# Mutations in an antibody Fv directed at an ArnR1-like winged helix-turn-helix protein

The target, an ArnR1-like winged helix-turn-helix domain-containing protein from Candidatus Bathyarchaeota archaeon: MRRSKLETYEAILSVLAKRPLTVDSIAYRTNTDCTVLRQYLESLARNGLVKEMSSGKKKLYLITERGTAVFRTLSFQRYLDKIAKTLKASNNDLETAPTPTIMNDNESKNKNED

The starting Fv: VH: QVQLQESGPGLVKPSETLSLTCTVSGFNSSYLQWHWVRQAPGKGLEWLGVIFNGNSAIYNTPFTSRLTISVDTSKNQFSLKLSSVTAADTAVYYCARYRDEYGYHWGQGTLVTVSS VL: EIVLTQSPDFQSVTPKEKVTITCRASQSVSKDLHWYQQKPDQSPKLLIKHANQLHSGIPSRFSGSGSGTDFTLTINSLEAEDAATYYCQQNKVLPWTFGQGTKLEIK

A model of the two together, with the target as the first chain:
């Protein structure tokens, strides 16, 4: 089944949040065709969410501070979607939606290296 | 604000390993790009290497066999080890954080002298 | 490796005069060229980012120009506090590199 564009952007940002990667490594880790991936990376770079950096013959992609903020937003939206599905599945129950787990990380993510 | 403080021995004997630590206040482990740069007395700035998230380090070509940069997130520290030092390694060593909008944010620097 | 060659290495200048420092890259760095000022016993300070963008808090007498391989730092009316060593730095290709520096002294 084909992922949405937002799901693909989140997947790319997710793997880059862990470490810088080459295009081939991103493609492998996100299960994305390299030709399609290059289009996504070009868009991400144009919007300042990732940065291309050359090292010898290799090209590495790094997540930026802005890219980290976008990744966190997309991850939070996915968490809210899970809560919405849980609430919908329990419409006949009296239980409220669970507390978002993202709020347990304290504020350090909001002030990246700040 | 992130603040950077270099520490380590000011004097190292030839052939030994120079070891420095950069202690970072306000360290954010979700984004790492930390550099080491040195400056020999009366000379220019020389880029040594960078460490990224996931302990991914890239070194300047002359140092690939002698230089190790690592990070310890539990201590909010990143470190430099330079093996087999000579008098040519005498320099002020800076740790630095790089941010695209602000450039390098430098530590105060620490002088390391390599002498018998 | 991208070599950055500055000119001149040293210049003694009179206050109020215009100073021009050049930086030539051995291959294109696009606009990924930055200028730093370093005073004795101090860490370097960013002046100009991305070839021509004045960094916040830097006096308007400083300006930068160029793209690709040829870059210029200009100080339009030199002040005594501008006595320092100036470095260009590229961040397009690892390893990142600095120019050899240009030392300005006041006559």
């Amino acid at each position: 089944m084909r992922r949405s564009k937002l799901e693909t952007y989140e997947a790319i940002l997710s793997v880059l949040a862990k470490r810088p990667l080459t295009v081939d490594s991103i493609a492998y880790r996100t299960n994305t065709d390299c030709t399609v991936l290059r289009q996504y990376l070009e868009s991400l770079a144009r919007n300042g969410l990732v940065k291309e950096m050359s090292s010898g013959k290799k090209k590495l992609y790094l997540i930026t501070e802005r890219g980290t903020a976008v990744f966190r937003t997309l991850s939070f939206q996915r968490y809210l979607d899970k809560i919405a599905k849980t609430l919908k599945a329990s419409n006949n129950d009296l239980e409220t939606a669970p507390t978002p787990t993202i709020m347990n990380d304290n504020e350090s993510k909001n002030k990246n290296e700040d | 604000q992130v603040q950077l403080q270099e520490s380590g021995p000011g004097l190292v004997k030839p052939s030994e390993t120079l070891s420095l630590t950069c202690t970072v206040s306000g360290f954010n482990s979700s984004y790492l790009q930390w550099h080491w740069v040195r400056q020999a007395p009366g000379k220019g700035l020389e880029w040594l290497g960078v460490i990224f998230n996931g302990n991914s380090a890239i070194y300047n070509t002359p140092f690939t066999s002698r230089l190790t940069i690592s990070v310890d997130t539990s201590k909010n520290q990143f470190s430099l080890k330079l093996s087999s030092v000579t008098a040519a390694d005498t320099a002020v060593y800076y740790c630095a954080r790089y941010r695209d909008e602000y450039g390098y944010h430098w530590g105060q620097g620490t002088l390391v002298t390599v002498s018998s | 490796e991208i070599v950055l060659t500055q000119s001149p290495d040293f210049q003694s200048v009179t206050p109020k005069e215009k100073v021009t420092i050049t930086c030539r890259a051995s291959q294109s760095v696009s606009k990924d060229l930055h200028w730093y000022q370093q005073k004795p016993d101090q860490s370097p300070k960013l002046l100009i980012k991305h070839a021509n963008q004045l960094h916040s808090g830097i006096p308007s007498r400083f300006s930068g120009s160029g793209s690709g391989t040829d870059f210029t730092l200009t100080i339009n009316s030199l002040e005594a506090e501008d006595a320092a060593t100036y470095y260009c730095q590229q961040n397009k290709v690892l390893p990142w590199t600095f120019g050899q520096g240009t030392k300005l002294e006041i006559k």

The site spanned helices, strands and loops. Heavy-chain Arg97 and Arg99 formed salt bridges with target Glu65, heavy-chain Asp100 paired with target Lys51, and heavy-chain Phe52 rested on target Pro20 and Leu62. Light-chain Val93 and Leu94 lay along the target strand from Met53 to Ser55.

All structures and effects on binding were computational predictions, not measurements. Residues were numbered sequentially along each chain, and the baseline was the best design at each point.

## Trial 1: heavy-chain L32R and R99Y

Heavy-chain L32R and R99Y ranked worse than the starting baseline. Tyr99 lacked the charge that had paired Arg99 with target Glu65, and neither residue at position 32 made steady contact. The pose shifted, breaking hydrogen bonds to target Ala17 and Lys18.

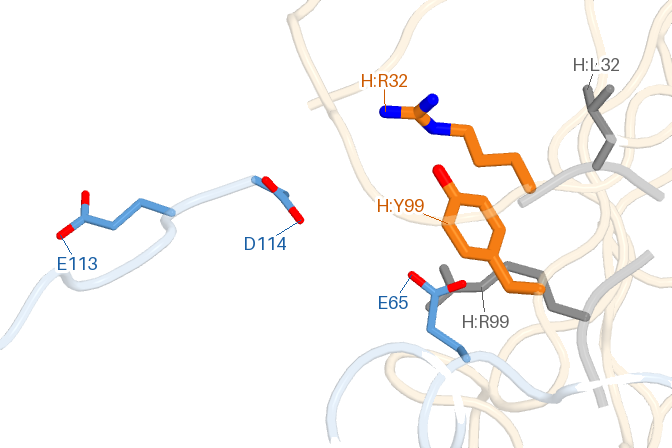
Heavy-chain R99Y and L32R with target Glu65, showing old side chains in gray, new ones in orange and target residues in blue. Only one of the repeated predictions is pictured each time, with dashes for its possible hydrogen bonds; the discussion ignores those that don't recur across predictions.

## Trial 2: heavy-chain N53M and R99H

Predicted affinity fell with heavy-chain N53M and R99H. Methionine gave up the hydrogen bond from Asn53 to the target Ala17 backbone. His99 still touched target Glu65 in a shifted pose but formed no salt bridge, consistent with histidine being mostly neutral.

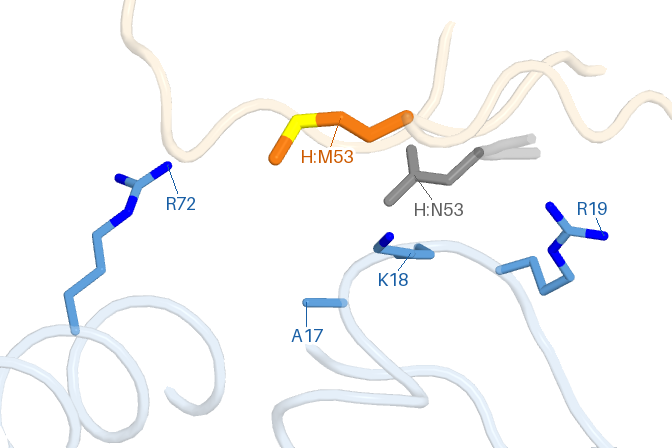
Heavy-chain N53M with target Ala17, Lys18, Arg19 and Arg72.

## Trial 3: heavy-chain W34L and I58P

Heavy-chain W34L and I58P weakened predicted binding. Pro58 met target Ser55 more fully than isoleucine had, but the pose moved and heavy-chain Arg97 lost its salt bridge to target Glu65. Position 34 made no steady contact, so tryptophan may have supported the loops from within.

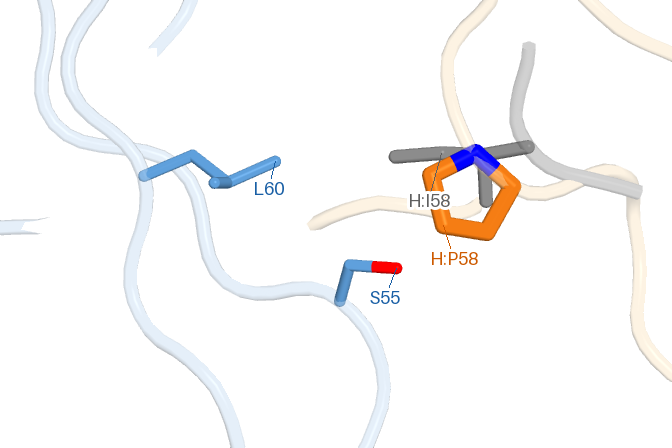
Heavy-chain I58P with target Ser55 and Leu60.

## Trial 4: heavy-chain N28R and G54Q

With heavy-chain N28R and G54Q, the design ranked worse. Gln54 leaned on target Lys18 without glycine's backbone hydrogen bond to it, and the pose shifted. Arg28 lost the faint contact that asparagine had made with target Arg72, possibly through charge repulsion.

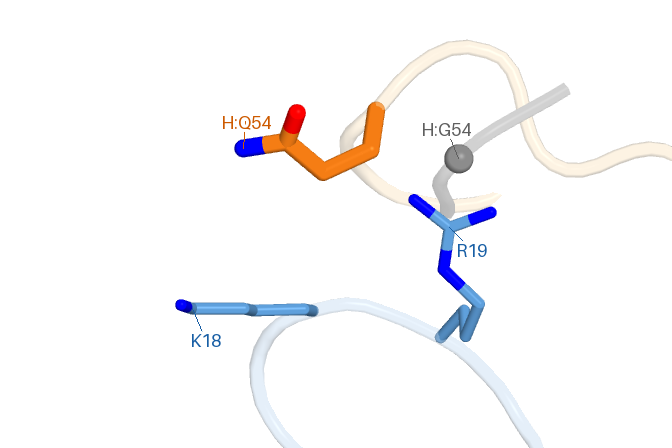
Heavy-chain G54Q with target Lys18 and Arg19.

## Trial 5: heavy-chain G54L and light-chain L94Y

Heavy-chain G54L and light-chain L94Y left predicted binding about the same, and the baseline was retained. Leu54 traded the backbone hydrogen bond with target Lys18 for packing. Tyr94 kept leucine's strand contacts and also reached target Leu62.

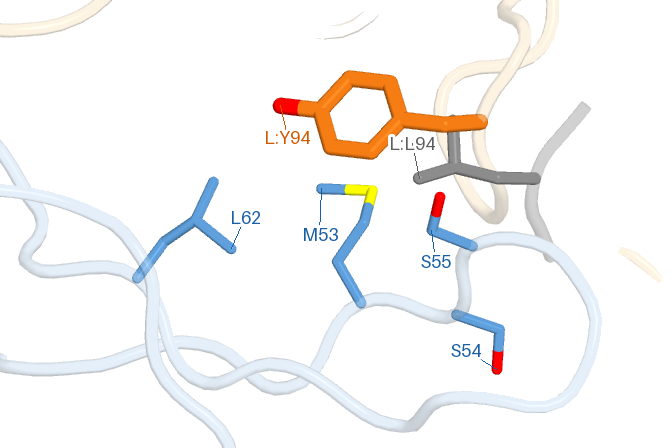
Light-chain L94Y with target Met53, Ser54, Ser55 and Leu62.

## Trial 6: light-chain N91E and L94H

Predicted affinity fell sharply with light-chain N91E and L94H. Asn91 had grazed target Lys51, while Leu94 had covered target Met53 and Ser55. The more polar histidine may have suited methionine poorly, but no reliable pose emerged to show this.

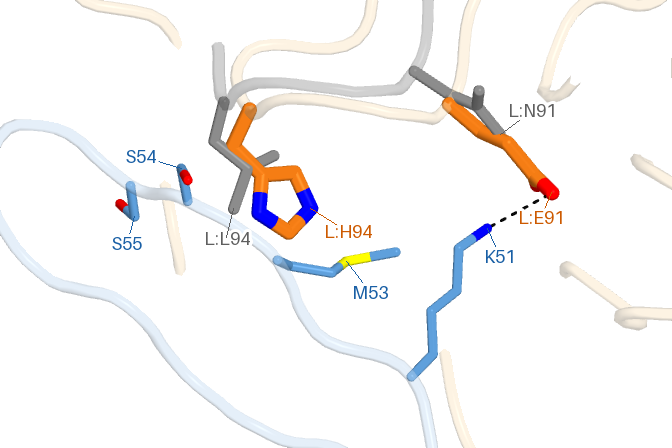
Light-chain L94H and N91E with target Lys51, Met53, Ser54 and Ser55.

## Trial 7: heavy-chain Y31V and N53S

Heavy-chain Y31V and N53S ranked worse. Both smaller side chains appeared to fall short: Val31 lost tyrosine's packing on target Ile63, Thr64 and Glu65, and Ser53 lost the hydrogen bond to target Ala17. The altered pose also lacked the heavy-chain Arg97 salt bridge.

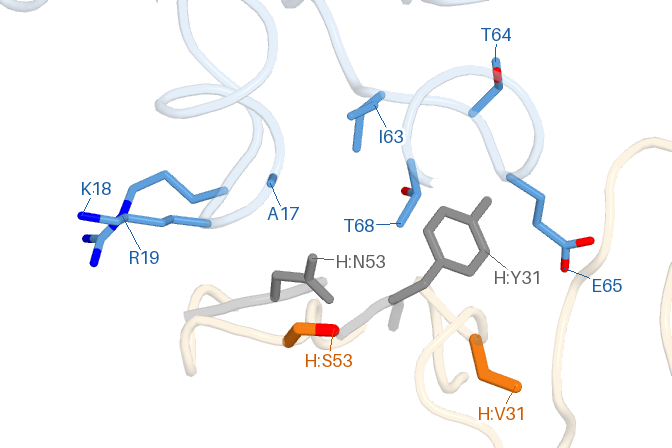
Heavy-chain N53S and Y31V with target Ala17, Lys18 and Ile63 to Glu65.

## Trial 8: heavy-chain N53I and I58E

Predicted affinity rose with heavy-chain N53I and I58E, and both mutations entered the baseline. Ile53 exchanged the hydrogen bond to target Ala17 for packing on Lys18, whose long side chain offers nonpolar surface. Glu58 hydrogen-bonded to target Ser55, which isoleucine had only brushed. Target Lys51 switched partners from heavy-chain Asp100 to light-chain Asp32, and light-chain Lys92 gained a backbone hydrogen bond with target Ser54. Neither mutation could be credited alone.

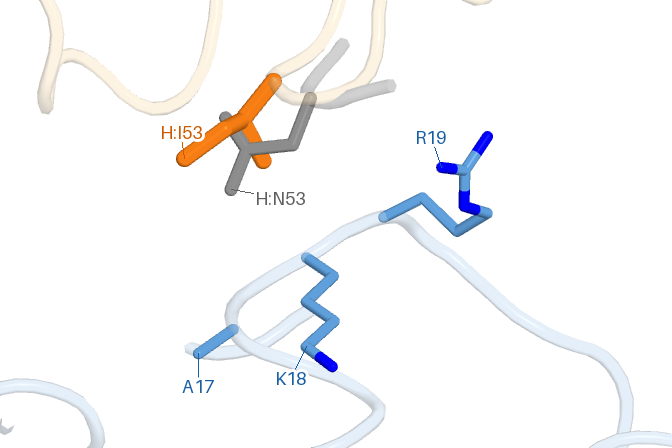
Heavy-chain N53I with target Ala17, Lys18 and Arg19.

## Trial 9: heavy-chain L32S and I53N

Heavy-chain L32S and I53N ranked worse than the new baseline. There, Leu32 had come to lie against target Ile63, Thr64 and Glu65, contacts that serine did not keep. Asn53 recovered its bond to target Ala17, but the pose shifted and the light-chain Lys92 backbone bond disappeared.

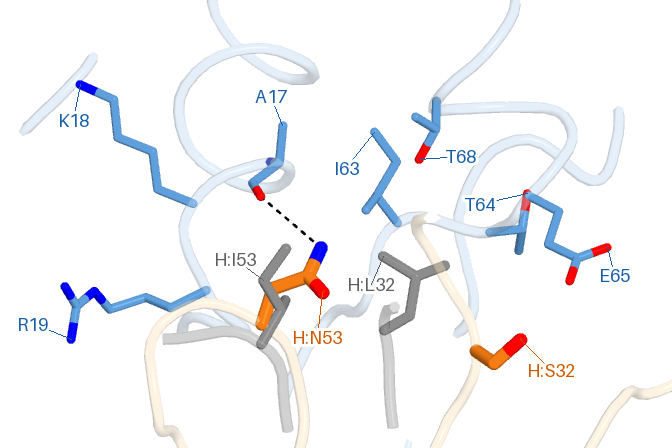
Heavy-chain I53N and L32S with target Ala17, Lys18 and Ile63 to Glu65.

## Trial 10: heavy-chain G54Y and R97K

Predicted binding was much weaker with heavy-chain G54Y and R97K. The mutations replaced residues that had supplied a backbone hydrogen bond to target Lys18 and a salt bridge to target Glu65. The new complex was too uncertain to reveal what became of either.

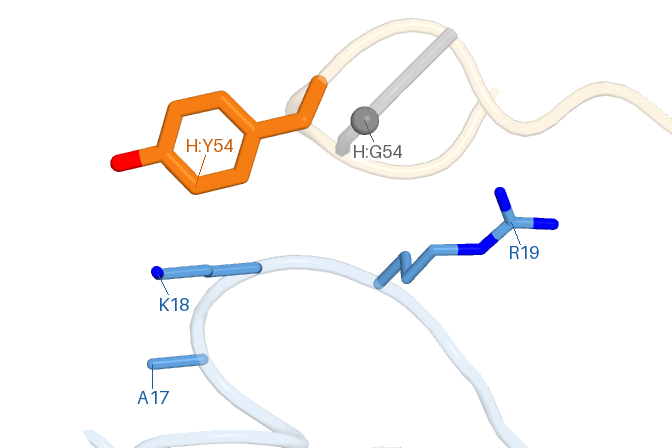
Heavy-chain G54Y with target Ala17, Lys18 and Arg19.

## Trial 11: heavy-chain S30N and L32H

Heavy-chain S30N and L32H lowered predicted affinity. His32 retained leucine's contact with target Glu65 but not with Ile63 or Thr64, and Asn30 lost a marginal contact with target Arg72. The heavy-chain Arg97 salt bridge also broke, which probably contributed.

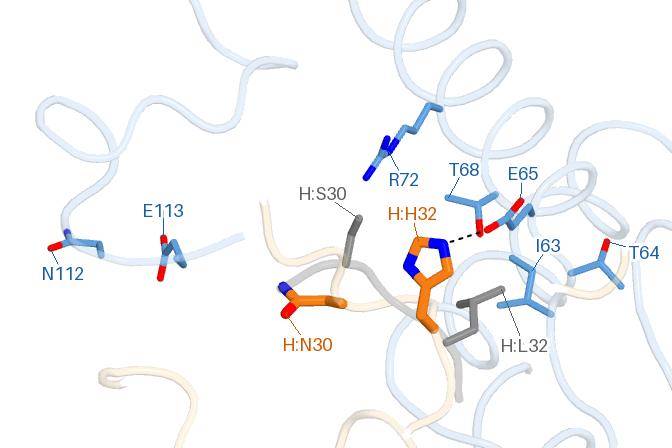
Heavy-chain L32H and S30N with target Ile63, Thr64, Glu65 and Arg72.

## Trial 12: heavy-chain F52Y and R99N

The design carrying heavy-chain F52Y and R99N ranked far worse. Tyr52 sat on target Pro20 and Leu62 as phenylalanine had, while neutral Asn99 replaced the salt bridge to target Glu65 with a hydrogen bond. Heavy-chain Glu58 lost its bond to target Ser55. These modest changes did not fully explain so large a drop.

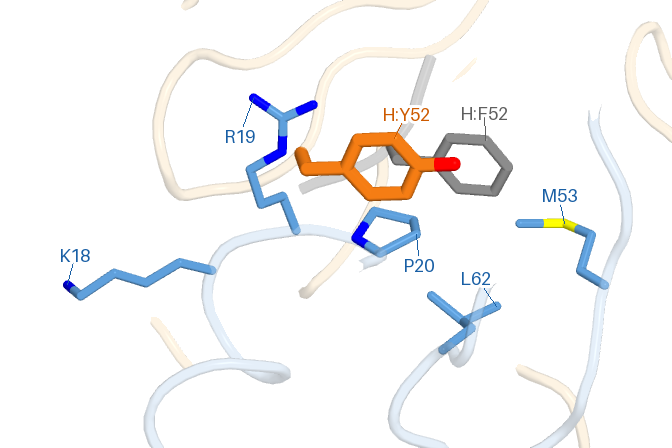
Heavy-chain F52Y with target Pro20, Met53 and Leu62.

## Trial 13: heavy-chain G54W and light-chain V93T

Heavy-chain G54W and light-chain V93T greatly weakened predicted binding. Gly54 had bonded to the target Lys18 backbone, and Val93 had rested on target Ser54. The variant could not be placed with confidence, leaving the cause unresolved.

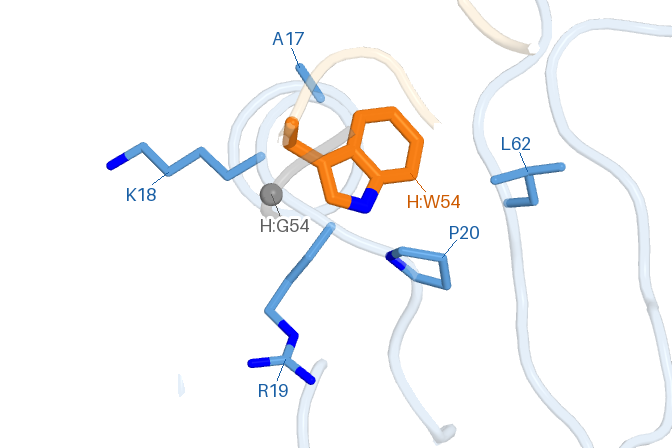
Heavy-chain G54W with target Ala17 to Pro20 and Leu62.

## Trial 14: heavy-chain G26T and R99K

Predicted affinity declined with heavy-chain G26T and R99K. Position 26 made no steady contact in either form. Although still positive, Lys99 touched target Glu65 without a salt bridge, and heavy-chain Arg97 lost its own as the pose shifted. Arginine's reach and shape may therefore have mattered beyond its charge.

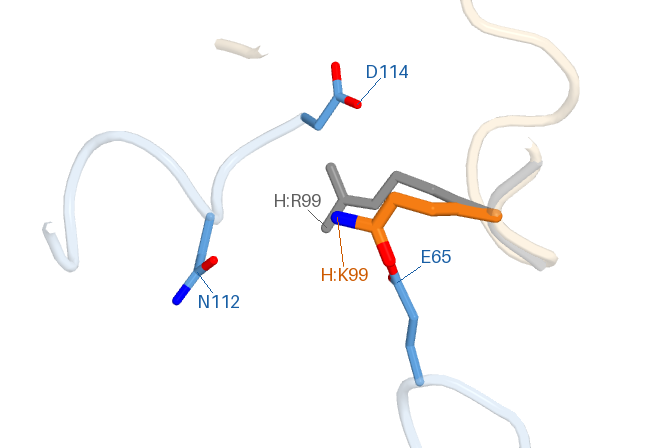
Heavy-chain R99K with target Glu65, the old binder laid onto the new pose.

## Trial 15: heavy-chain L32S and Q33H

Heavy-chain L32S and Q33H ranked far better and were carried into the baseline. Ser32 exchanged leucine's broader packing for a hydrogen bond and close contact with target Glu65. Where glutamine had skimmed target Leu62, His33 packed against it and hydrogen-bonded to the Ile63 backbone. In the shifted pose, heavy-chain Phe27 reached target Glu65 and heavy-chain Tyr31 engaged target Arg72.

The gain came despite losing the heavy-chain Glu58 hydrogen bond, the heavy-chain Arg99 salt bridge and the packing of light-chain Trp96 on target Met53. Because L32S had ranked worse alongside I53N, the benefit plausibly came from His33 or from the combination.

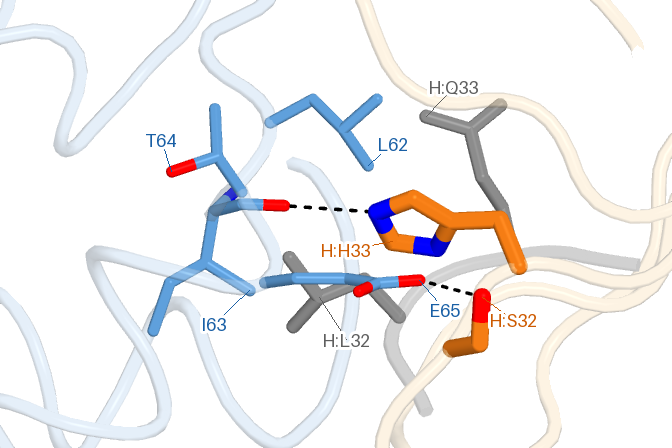
Heavy-chain L32S and Q33H with target Leu62 to Glu65, the old binder laid onto the new pose.

## Trial 16: heavy-chain S56D and Y98R

Heavy-chain S56D and Y98R sent predicted affinity well below the updated baseline. Asp56 turned a faint contact with target Arg19 into a salt bridge, while Arg98, like tyrosine, scarcely met target Glu65. The contacts did not account for the large loss.

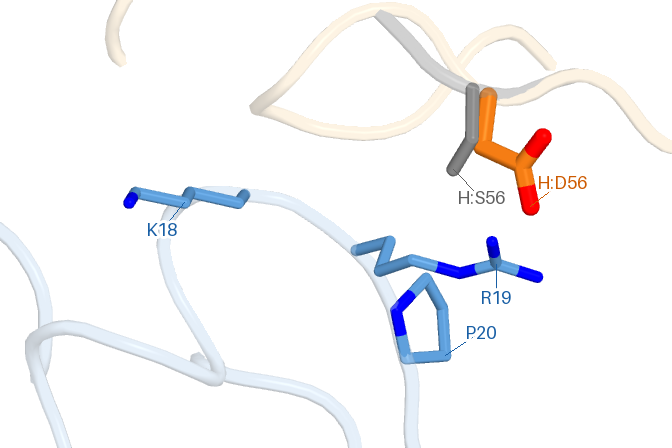
Heavy-chain S56D with target Lys18, Arg19 and Pro20.

## Trial 17: heavy-chain N55G and light-chain L94F

Predicted binding was essentially unchanged by heavy-chain N55G and light-chain L94F, and neither was kept. Heavy-chain position 55 had no steady contact before or after. Phe94 preserved the strand contacts and added target Leu62, but heavy-chain His33 lost its packing there, suggesting that gains and losses offset each other.

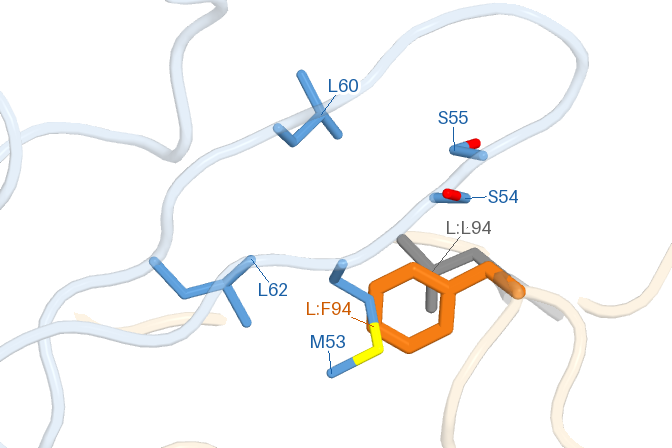
Light-chain L94F with target Met53, Ser54, Ser55 and Leu62.

## Trial 18: heavy-chain S32R and G54I

With heavy-chain S32R and G54I, the design ranked far worse. Ser32 had hydrogen-bonded to target Glu65, and Gly54 had lightly touched target Ala17 and Lys18. The larger side chains may have crowded the interface, although no dependable pose was obtained.

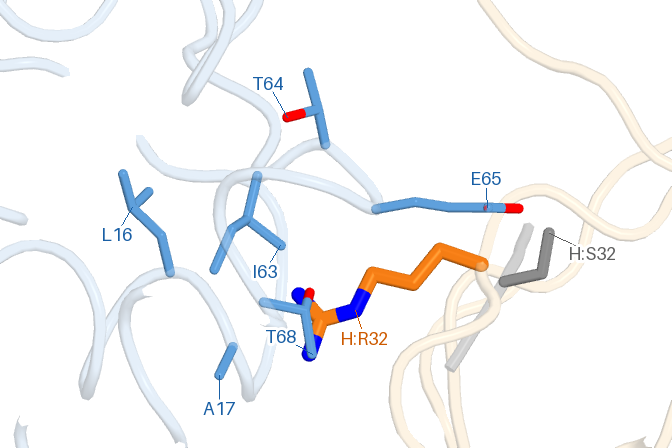
Heavy-chain S32R with target Ile63, Thr64, Glu65 and Thr68, the variant laid onto the earlier design's pose.

## The resulting design

The best design came from trial 15. It carried heavy-chain L32S, Q33H, N53I and I58E, ranked far better than the start and had a confidently predicted interface.

Its sequence: VH: QVQLQESGPGLVKPSETLSLTCTVSGFNSSYSHWHWVRQAPGKGLEWLGVIFIGNSAEYNTPFTSRLTISVDTSKNQFSLKLSSVTAADTAVYYCARYRDEYGYHWGQGTLVTVSS VL: EIVLTQSPDFQSVTPKEKVTITCRASQSVSKDLHWYQQKPDQSPKLLIKHANQLHSGIPSRFSGSGSGTDFTLTINSLEAEDAATYYCQQNKVLPWTFGQGTKLEIK

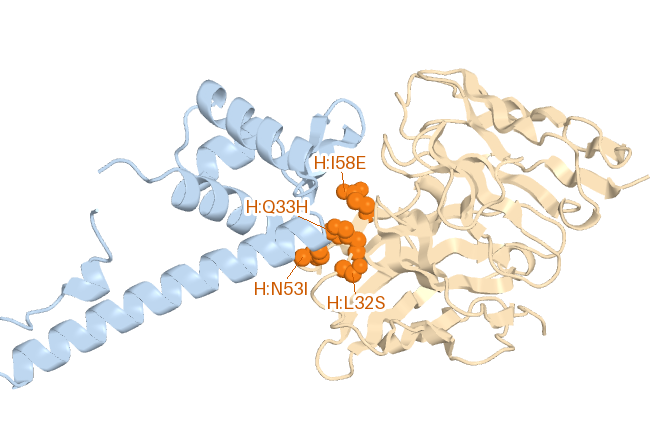
The whole final complex, with the target in pale blue, the binder in pale orange and side chains that differ from the start as orange spheres.

## What the predictions favored

Because mutations were made in pairs, preferences at single positions remained inferences. Around target Leu62 to Glu65, the predictions favored a small hydrogen-bond donor at heavy-chain position 32 together with His33, which could both pack and bond to backbone. Heavy-chain Arg97 supplied the charge partner for Glu65, and every modelled pose that lost this bridge ranked worse.

The favored heavy chain also placed aromatic Phe52 on target Pro20, Met53 and Leu62, nonpolar Ile53 on target Ile63, and Tyr31 on target Arg72. Acidic residues met the basic ones: heavy-chain Asp100 and light-chain Asp32 at target Lys51, and heavy-chain Glu101 at target Arg66. Light-chain Lys92 and Leu94 held target Ser54 through backbone hydrogen bonds, with aromatic residues at position 94 tolerated but offering no evident gain.

The predictions argued against replacing heavy-chain Arg97 or Arg99, even with lysine, and against arginine or histidine at heavy-chain position 32. Glycine was the safest choice at heavy-chain position 54, where only leucine appeared without a penalty, and an added salt bridge to target Arg19 was no assurance of stronger predicted binding.